# Nanobody variants against a Pseudomonas DUF1566 domain-containing protein

Target, a DUF1566 domain-containing protein from Pseudomonas (possibly one domain of it): MTEQQKLTPPAIGEIWQGQGGIYAGIVPARNGAQAYHLIIGDELGRFEWGPYGEDSPAKSMIDGLANTQAMVESDANYPAAVAAYEHKADGHADFYLPAAAELYEAWLNLGSNDFGWVWSSSQRSAINAFILGFGGGFQLNHGKYDEFRVRPVRRLLIQ

Starting nanobody, numbered sequentially rather than by an antibody scheme: AVQLQASGGGFVQPGGSLRLSCAASGFTISSYVMGWFRQAPGKEREFVSAISVDGGKTYYADSVKGRFTISRDNSKNTVYLQMNSLRAEDTATYYCAAQYSNPDRPSNGDVYWGQGTQVTVSS

A model of the two together, with the target as the first chain:
């Protein structure tokens, strides 16, 4: 609690010691929401997104925390979101599956890298969800049955 | 030219069975998830079933689980839908669809749609 208020982030792309992963820079303030530091955790493996052909409450392009919470609280199974939500690192348990815009901001800040193609928490339709490719910053959508990499994130509000 | 040709529709009594086929030409289905959708007059097109590229996973709408079975034969470039225990509410035009699926080499998630085949279930 108090240590968050005193922390200075490392350079973008470096491990933020004690904070659960790599510092991926700032997600800017938008739509009345505060800006925050984004931290990307370890790759957890490959997971399906969720039930193919079923509409999901996870519709925000910008708020992956809200999307993840909605999916985890659902009766339906969302393997990618559950994996990200249950992740713990460095004593933190506030990880979530990033929204499409959060992944894109991470790519803008980090530049091209070898994270590969990763699931976002953002639904495109009843059959598709968005992915981002860190090799080039490309956003695509794929069937919810596809198994893409999951990288959980967490946020720290900026003082 | 990319084509998906659905066939095997027809008239059937409630409780009966039909087998739909969808033959692809102009591409190979080996990198595609194949699926079936249906549309009754005045209704939106709805998902029926899909099958993974290697056939190892199948997906069904709740309304058809236990009654319909999807299968594929990549060597014949064809997907099938076995429909058992048919009901009046299964009456619709059935469309076959192909959606690219390769998680190691993603591309745009375009869906190719076939011509429909009519299924009518009436006593």
């Amino acid at each position: 609690m108090t240590e968050q208020q005193k922390l200075t982030p490392p350079a973008i792309g470096e491990i933020w010691q004690g904070q659960g992963g790599i510092y991926a820079g700032i997600v800017p303030a938008r739509n009345g929401a505060q800006a925050y530091h984004l931290i990307i955790g370890d790759e957890l493996g490959r997971f399906e997104w969720g039930p193919y052909g079923e509409d999901s409450p996870a519709k925000s392009m910008i708020d992956g925390l809200a999307n993840t919470q909605a999916m985890v609280e659902s009766d339906a199974n969302y393997p990618a979101a559950v994996a990200a939500y249950e992740h713990k690192a460095d004593g933190h348990a506030d990880f979530y599956l990033p929204a499409a815009a959060e992944l894109y901001e991470a790519w803008l800040n980090l530049g091209s890298n070898d994270f590969g193609w990763v699931w976002s928490s953002s639904q495109r339709s009843a059959i598709n969800a968005f992915i981002l490719g860190f090799g080039g910053g490309f956003q695509l959508n794929h069937g919810k049955y596809d198994e893409f990499r999951v990288r959980p994130v967490r946020r720290l509000l900026i003082q | 030219a990319v084509q998906l040709q659905a066939s095997g529709g027809g008239f059937v009594q409630p409780g009966g069975s039909l087998r739909l086929s969808c033959a692809a030409s102009g591409f190979t289905i080996s990198s595609y998830v194949m699926g079936w959708f249906r549309q009754a007059p005045g209704k939106e097109r709805e998902f029926v079933s899909a099958i993974s590229v290697d056939g190892g996973k199948t997906y069904y709408a709740d309304s058809v689980k236990g009654r319909f079975t999807i299968s594929r034969d990549n060597s014949k470039n064809t997907v099938y839908l076995q429909m058992n225990s048919l009901r009046a509410e299964d009456t619709a035009t059935y469309y076959c669809a192909a959606q690219y699926s390769n998680p190691d080499r993603p591309s745009n998630g375009d869906v190719y749609w076939g011509q429909g085949t009519q299924v009518t279930v009436s006593s």

All structures and binding outcomes here were computational predictions, not laboratory measurements.

## 1. P103N

Once P103N was in the starting sequence, predicted affinity was lower. Pro103, in the binder's CDR3, had rested against target Asp146 and Phe148, whereas the variant could not be placed reliably. Asparagine probably gave up both the ring's packing surface and its restraint on the loop. The starting design remained the current lead.

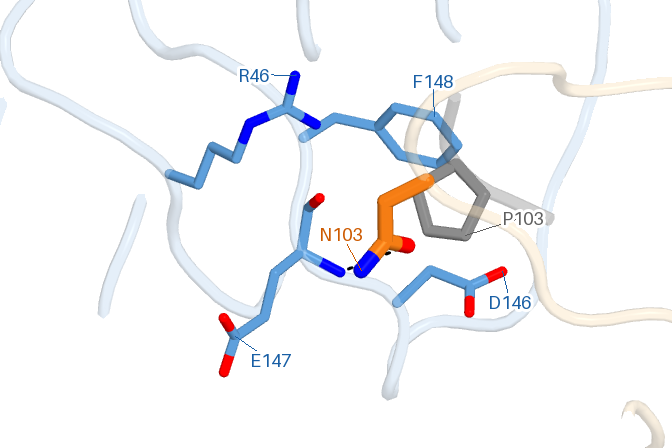
P103N beside target Arg46, Asp146, Glu147 and Phe148, with the old side chain gray, the new one orange and target residues blue. Throughout, dashed lines are the polar contacts of just the one model drawn; the text goes by what most predictions agree on, which may be fewer bonds.

## 2. P106T

The P106T variant was predicted to engage the target far less strongly than the current lead, and was dropped. CDR3 Pro106 had nestled among target Trp117, Ile131, His142 and Phe148. With threonine, no dependable binding mode emerged, suggesting that this largely aromatic patch suited a compact, rigid, nonpolar ring.

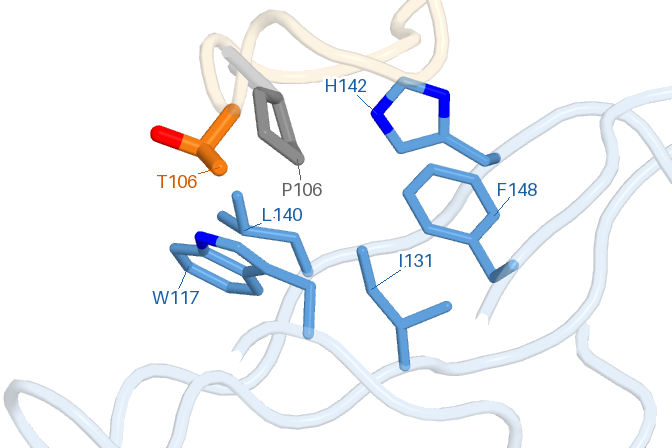
P106T among target Trp117, Ile131, Leu140, His142 and Phe148.

## 3. Y59L and N108V

Predicted binding after Y59L and N108V was greatly reduced, and neither was kept. The binder's framework Tyr59 had lain against target Tyr52 and Tyr145, while CDR3 Asn108 only grazed target Leu140. The variant's placement was uncertain. Lost aromatic packing was a plausible cause, but the two mutations were not separated.

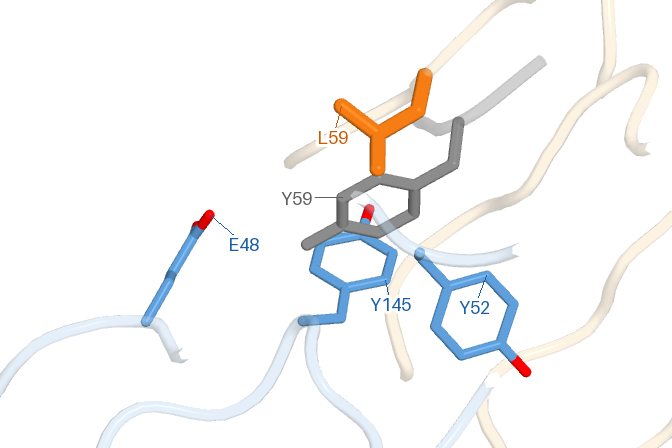
Y59L near target Glu48, Tyr52 and Tyr145.

## 4. Y100F and D104S

With Y100F and D104S in CDR3, expected affinity was much lower, so the current lead stood. Binder Tyr100 had contacted target His142, and binder Asp104 had formed a salt bridge with target Arg46. The variant yielded no trustworthy complex. Phenylalanine retained the ring while serine removed the charge, making D104S the likelier, though unproven, cause.

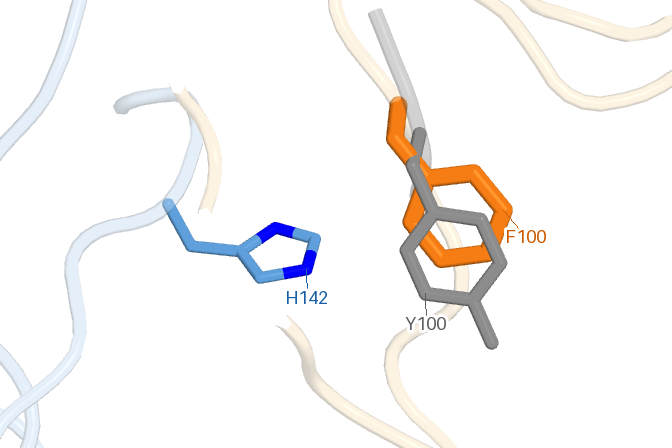
Y100F next to target His142.

## 5. P106L and N108S

The variant carrying P106L and N108S bound far more weakly than the current lead in the prediction, and was discarded. These CDR3 mutations replaced the proline in the target's Trp117 patch and the asparagine near target Leu140. No new contacts could be assigned with confidence. Leucine is nonpolar too, so hydrophobicity alone may not have been enough at position 106.

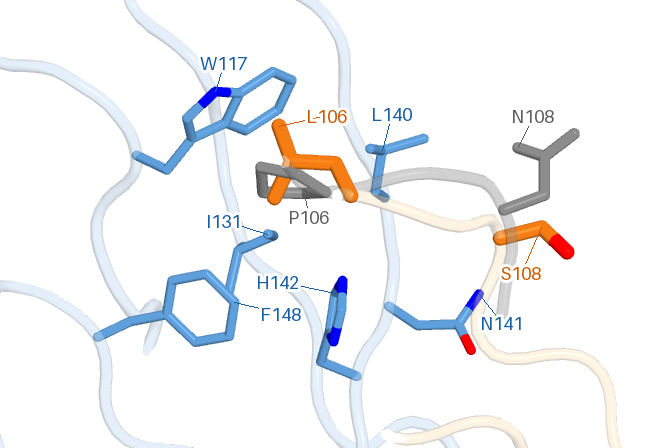
P106L and N108S with target Trp117, Ile131, Leu140, Asn141, His142 and Phe148.

## 6. S101P and N108D

Modelled binding after S101P and N108D, both in CDR3, was reduced, and the pair was set aside. Binder Ser101 had hydrogen-bonded to target Asp146, and binder Asn108 had only brushed target Leu140. The variant found no clear orientation. Proline cannot donate a hydrogen bond and restricts the backbone, either of which could have contributed.

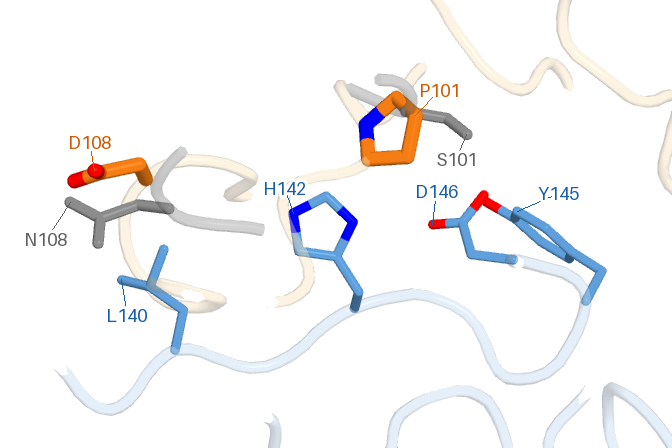
S101P and N108D, overlaid on the earlier design's pose, near target Leu140, His142, Tyr145 and Asp146.

## 7. P103R and S107V

Once P103R and S107V were in CDR3, computed affinity was lower, leaving the current lead unchanged. Binder Pro103 had met target Asp146 and Phe148, and binder Ser107 had made a backbone hydrogen bond with target His142. The new complex was too uncertain to interpret. Removing proline or adding a branched valine might have reshaped the loop.

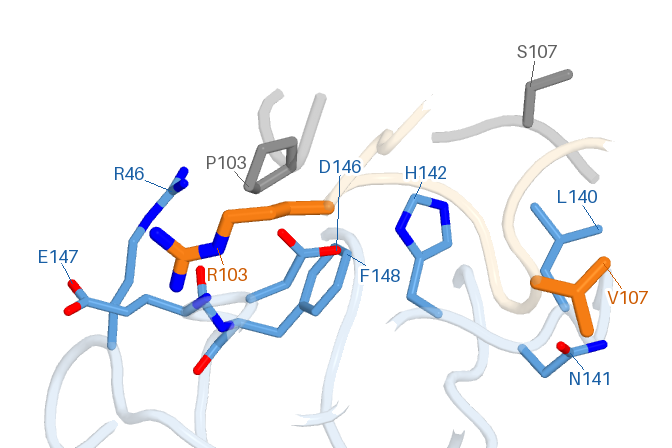
P103R and S107V, overlaid on the earlier design's pose, near target residues including His142, Asp146 and Phe148.

## 8. V33F and N108D

The variant with V33F and N108D was predicted to engage the target more strongly than the current lead, and replaced it. In CDR1, Phe33 contacted target Tyr145, as valine had. In CDR3, Asp108 traded asparagine's marginal contact with target Leu140 for hydrogen bonds to target Asn141, including its backbone. Framework Phe37 also gained contact with target Tyr52, and framework Tyr59 with target Glu48. Both the hydrogen bonds and the added packing may have helped, so neither mutation could take sole credit.

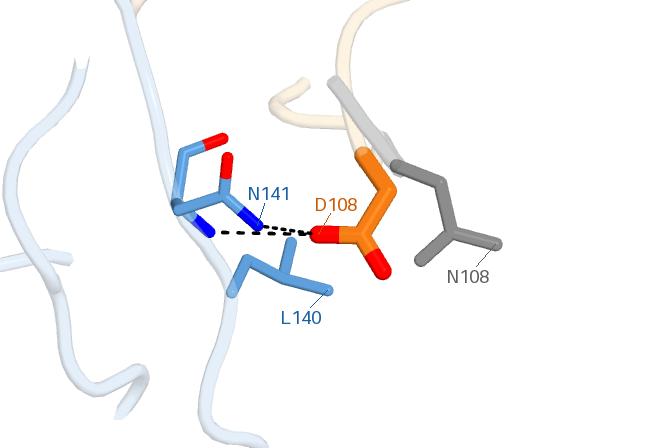
N108D beside target Leu140 and Asn141.

## 9. Q99E

Predicted binding after Q99E was improved, and the mutation joined V33F and N108D in the current lead. CDR3 Gln99 had hydrogen-bonded to target Tyr52 and Asn128. Glu99 instead lay against target His142 and Tyr145, hydrogen-bonding to that tyrosine and to the backbone of target Gly143. Binder Asp104 gained a salt bridge with target Arg149.

In exchange, binder Tyr59 lost its contacts with target Glu48, and binder Ser107 its bond to target His142. Glutamate is close to glutamine in size but a stronger hydrogen-bond acceptor, which probably suited the donors at this site.

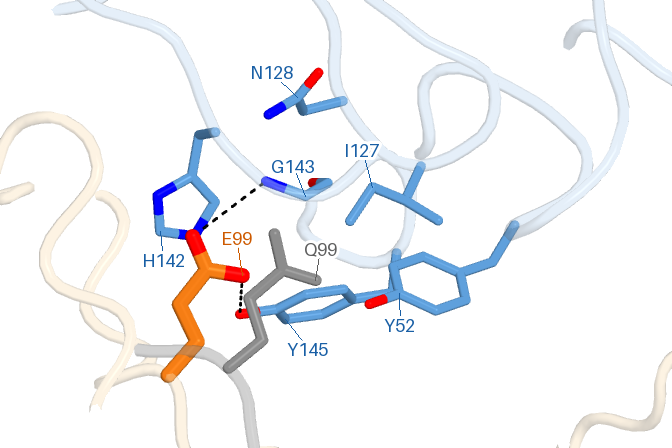
Q99E among target Tyr52, Ile127, Asn128, His142, Gly143 and Tyr145.

## 10. D104S and D108R

With D104S and D108R in the sequence, predicted affinity was far lower, and both were rejected. CDR3 Asp104 had paired with target Arg46 and Arg149, while CDR3 Asp108 by then rested on target Leu140. The variant had no reliable placement. Serine could not sustain the salt bridges, and a long, positively charged arginine may have fitted poorly against the leucine.

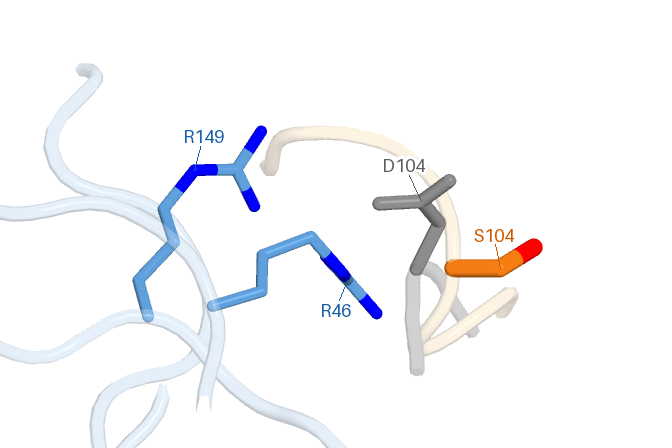
D104S with target Arg46 and Arg149.

## 11. P106L and S107V

The P106L and S107V variant was computed to bind much less strongly than the current lead, and was not retained. CDR3 Pro106 had sat against target Trp117, Ile131, Leu140 and Phe148, while its neighbour Ser107 only skimmed target Leu140 and Asn141. The new geometry was unresolved. As with P106T, losing the proline was the simplest explanation, though valine may have added to the cost.

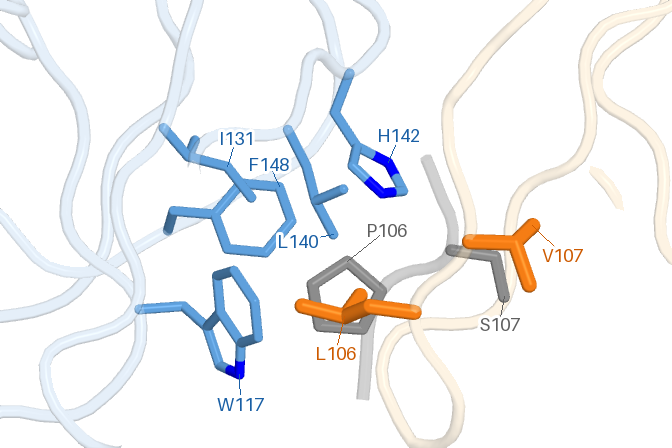
P106L and S107V by target Trp117, Ile131, Leu140, His142 and Phe148.

## 12. F33L

Expected binding after F33L was sharply reduced, so the current lead kept phenylalanine. CDR1 Phe33 now touched both Tyr52 and Tyr145 of the target, whereas leucine reached only Tyr145. Binder Glu99 switched its hydrogen bond from target Tyr145 to Tyr52, and binder Asp104 lost its salt bridge with target Arg149. New contacts from binder Tyr59 to target Tyr145 and binder Pro106 to target His142 did not compensate. The aromatic ring appeared to support the surrounding polar network as well as fill space.

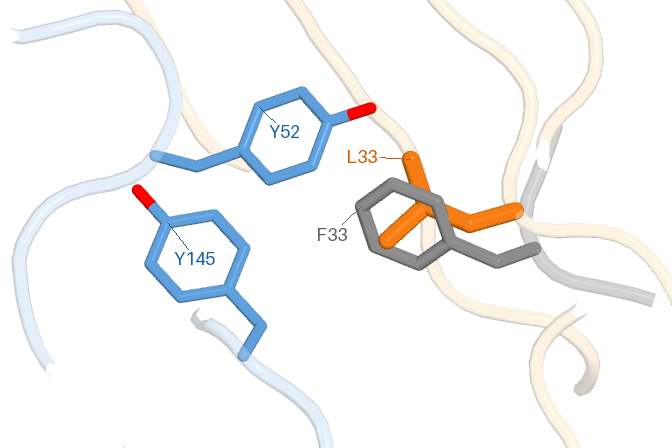
F33L beside target Tyr52 and Tyr145.

## 13. D108F and V111I

Once D108F and V111I were in CDR3, predicted affinity was much higher, and this variant became the current lead. Where binder Asp108 had rested on target Leu140 alone, Phe108 spread across target Trp117, Phe138 and Leu140. Binder Ile111 made glancing contact with target Ile127, where valine had made no consistent contact. Covering the hydrophobic patch with a ring probably explained most of the gain, although neither mutation was tried alone.

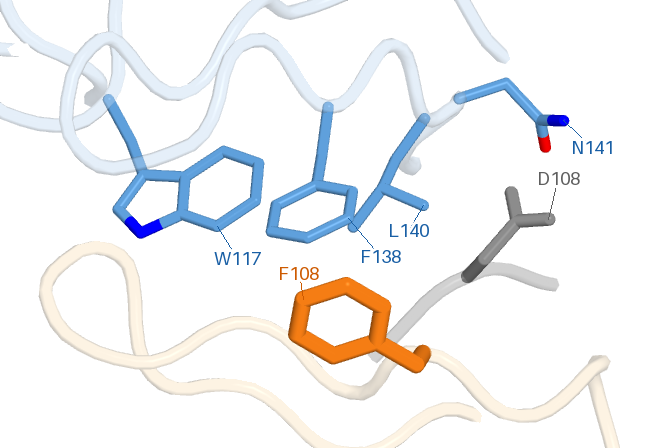
D108F with target Trp117, Phe138, Leu140 and Asn141.

## 14. E99L and F108Y

The variant combining E99L and F108Y was modelled as engaging the target far less strongly than the current lead, and was dropped. No convincing complex emerged. In CDR3, leucine could not reproduce Glu99's hydrogen bonds to target Gly143 and Tyr145. Tyrosine added a polar hydroxyl to the ring that had covered target Trp117, Phe138 and Leu140. Either change could have been responsible.

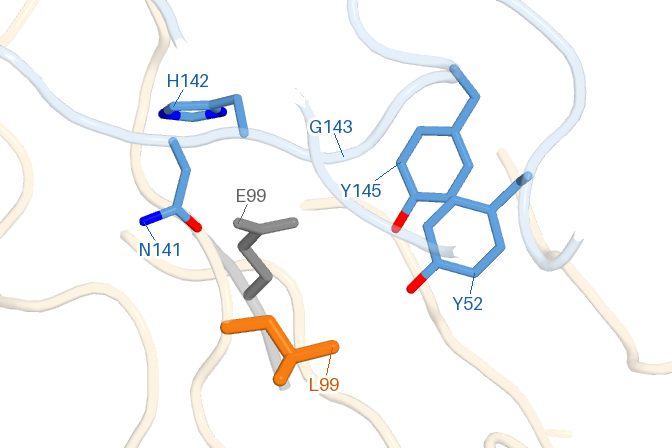
E99L near target Tyr52, Asn141, His142, Gly143 and Tyr145.

## 15. F33L and E99Q

Computed binding after F33L and E99Q was greatly reduced, and the current lead stayed. The binder adopted a different pose, with both residues leaving target Tyr145. CDR1 Leu33 met target Trp107, Gly137 and Phe138, while CDR3 Gln99 contacted target Phe138 and Gln139 and hydrogen-bonded to the latter's backbone. The ring and carboxylate may together have anchored the earlier orientation. Since F33L alone had been very costly, the share due to E99Q was unclear.

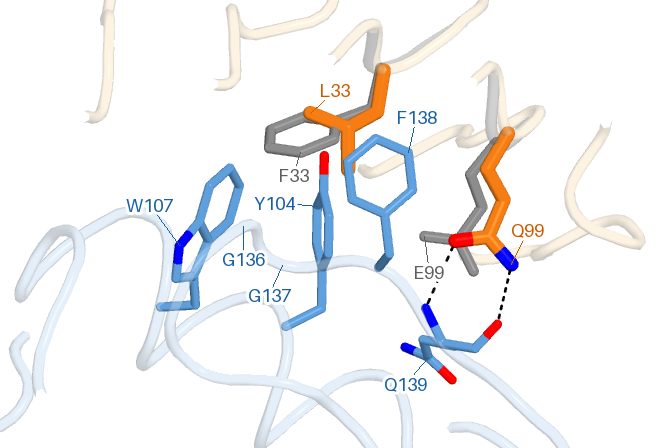
F33L and E99Q, with the old binder overlaid on the new pose, near target residues including Trp107, Gly137, Phe138 and Gln139.

## 16. Y100M and D104W

With Y100M and D104W in CDR3, expected affinity was much lower, and neither was carried forward. Binder Tyr100 had only lightly touched target His142 and Tyr145, whereas binder Asp104 had bridged target Arg46 and Arg149. The variant's position could not be established. Replacing that small acid with a bulky, neutral tryptophan seemed the larger disruption.

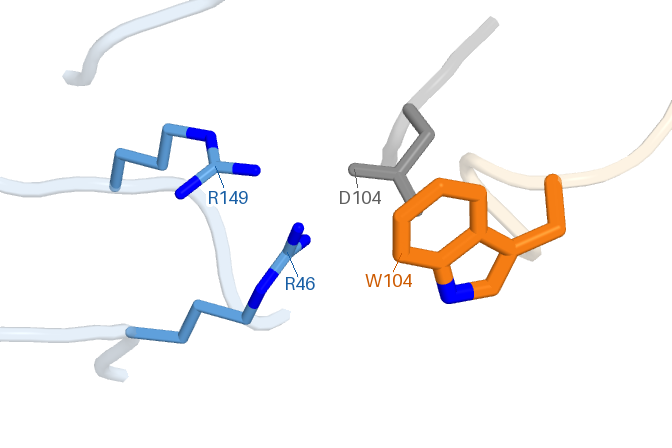
D104W, overlaid on the earlier design's pose, beside target Arg46 and Arg149.

## Final design

The best design carried V33F, Q99E, N108F (by way of aspartate) and V111I. It was predicted to bind far better than the start, with a confidently modelled interface.

Final sequence: AVQLQASGGGFVQPGGSLRLSCAASGFTISSYFMGWFRQAPGKEREFVSAISVDGGKTYYADSVKGRFTISRDNSKNTVYLQMNSLRAEDTATYYCAAEYSNPDRPSFGDIYWGQGTQVTVSS

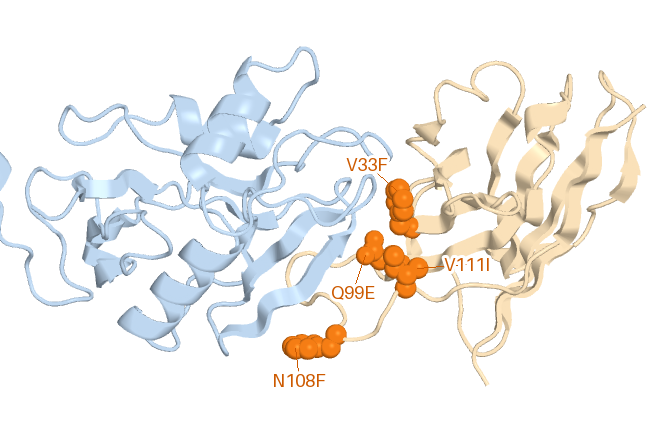
The whole final complex, with the target pale blue, the binder pale orange and side chains that differ from the start as orange spheres.

## What the target wanted from a binder

The predictions favored nonpolar rings on two target surfaces. Binder Phe33 covered target Tyr52 and Tyr145, with framework Phe47, Ala50 and Tyr59 also meeting target Tyr52. Binder Pro106 and Phe108 shared the patch formed by target Trp117, Ile131, Phe138, Leu140 and Phe148.

They also favored well-matched polar groups in CDR3: Glu99 for target Gly143 and Tyr145, Ser101 for target Asp146, and Asp104 for target Arg46 and Arg149. Of these, only Glu99 was supported by a single mutation.

The clearest changes to avoid were leucine at binder position 33 and replacement of the prolines at 103 or 106. Predicted binding also fell whenever binder Tyr59, Ser101 or Asp104 was replaced, or Glu99 or Phe108 given up, although each of those changes came paired with another.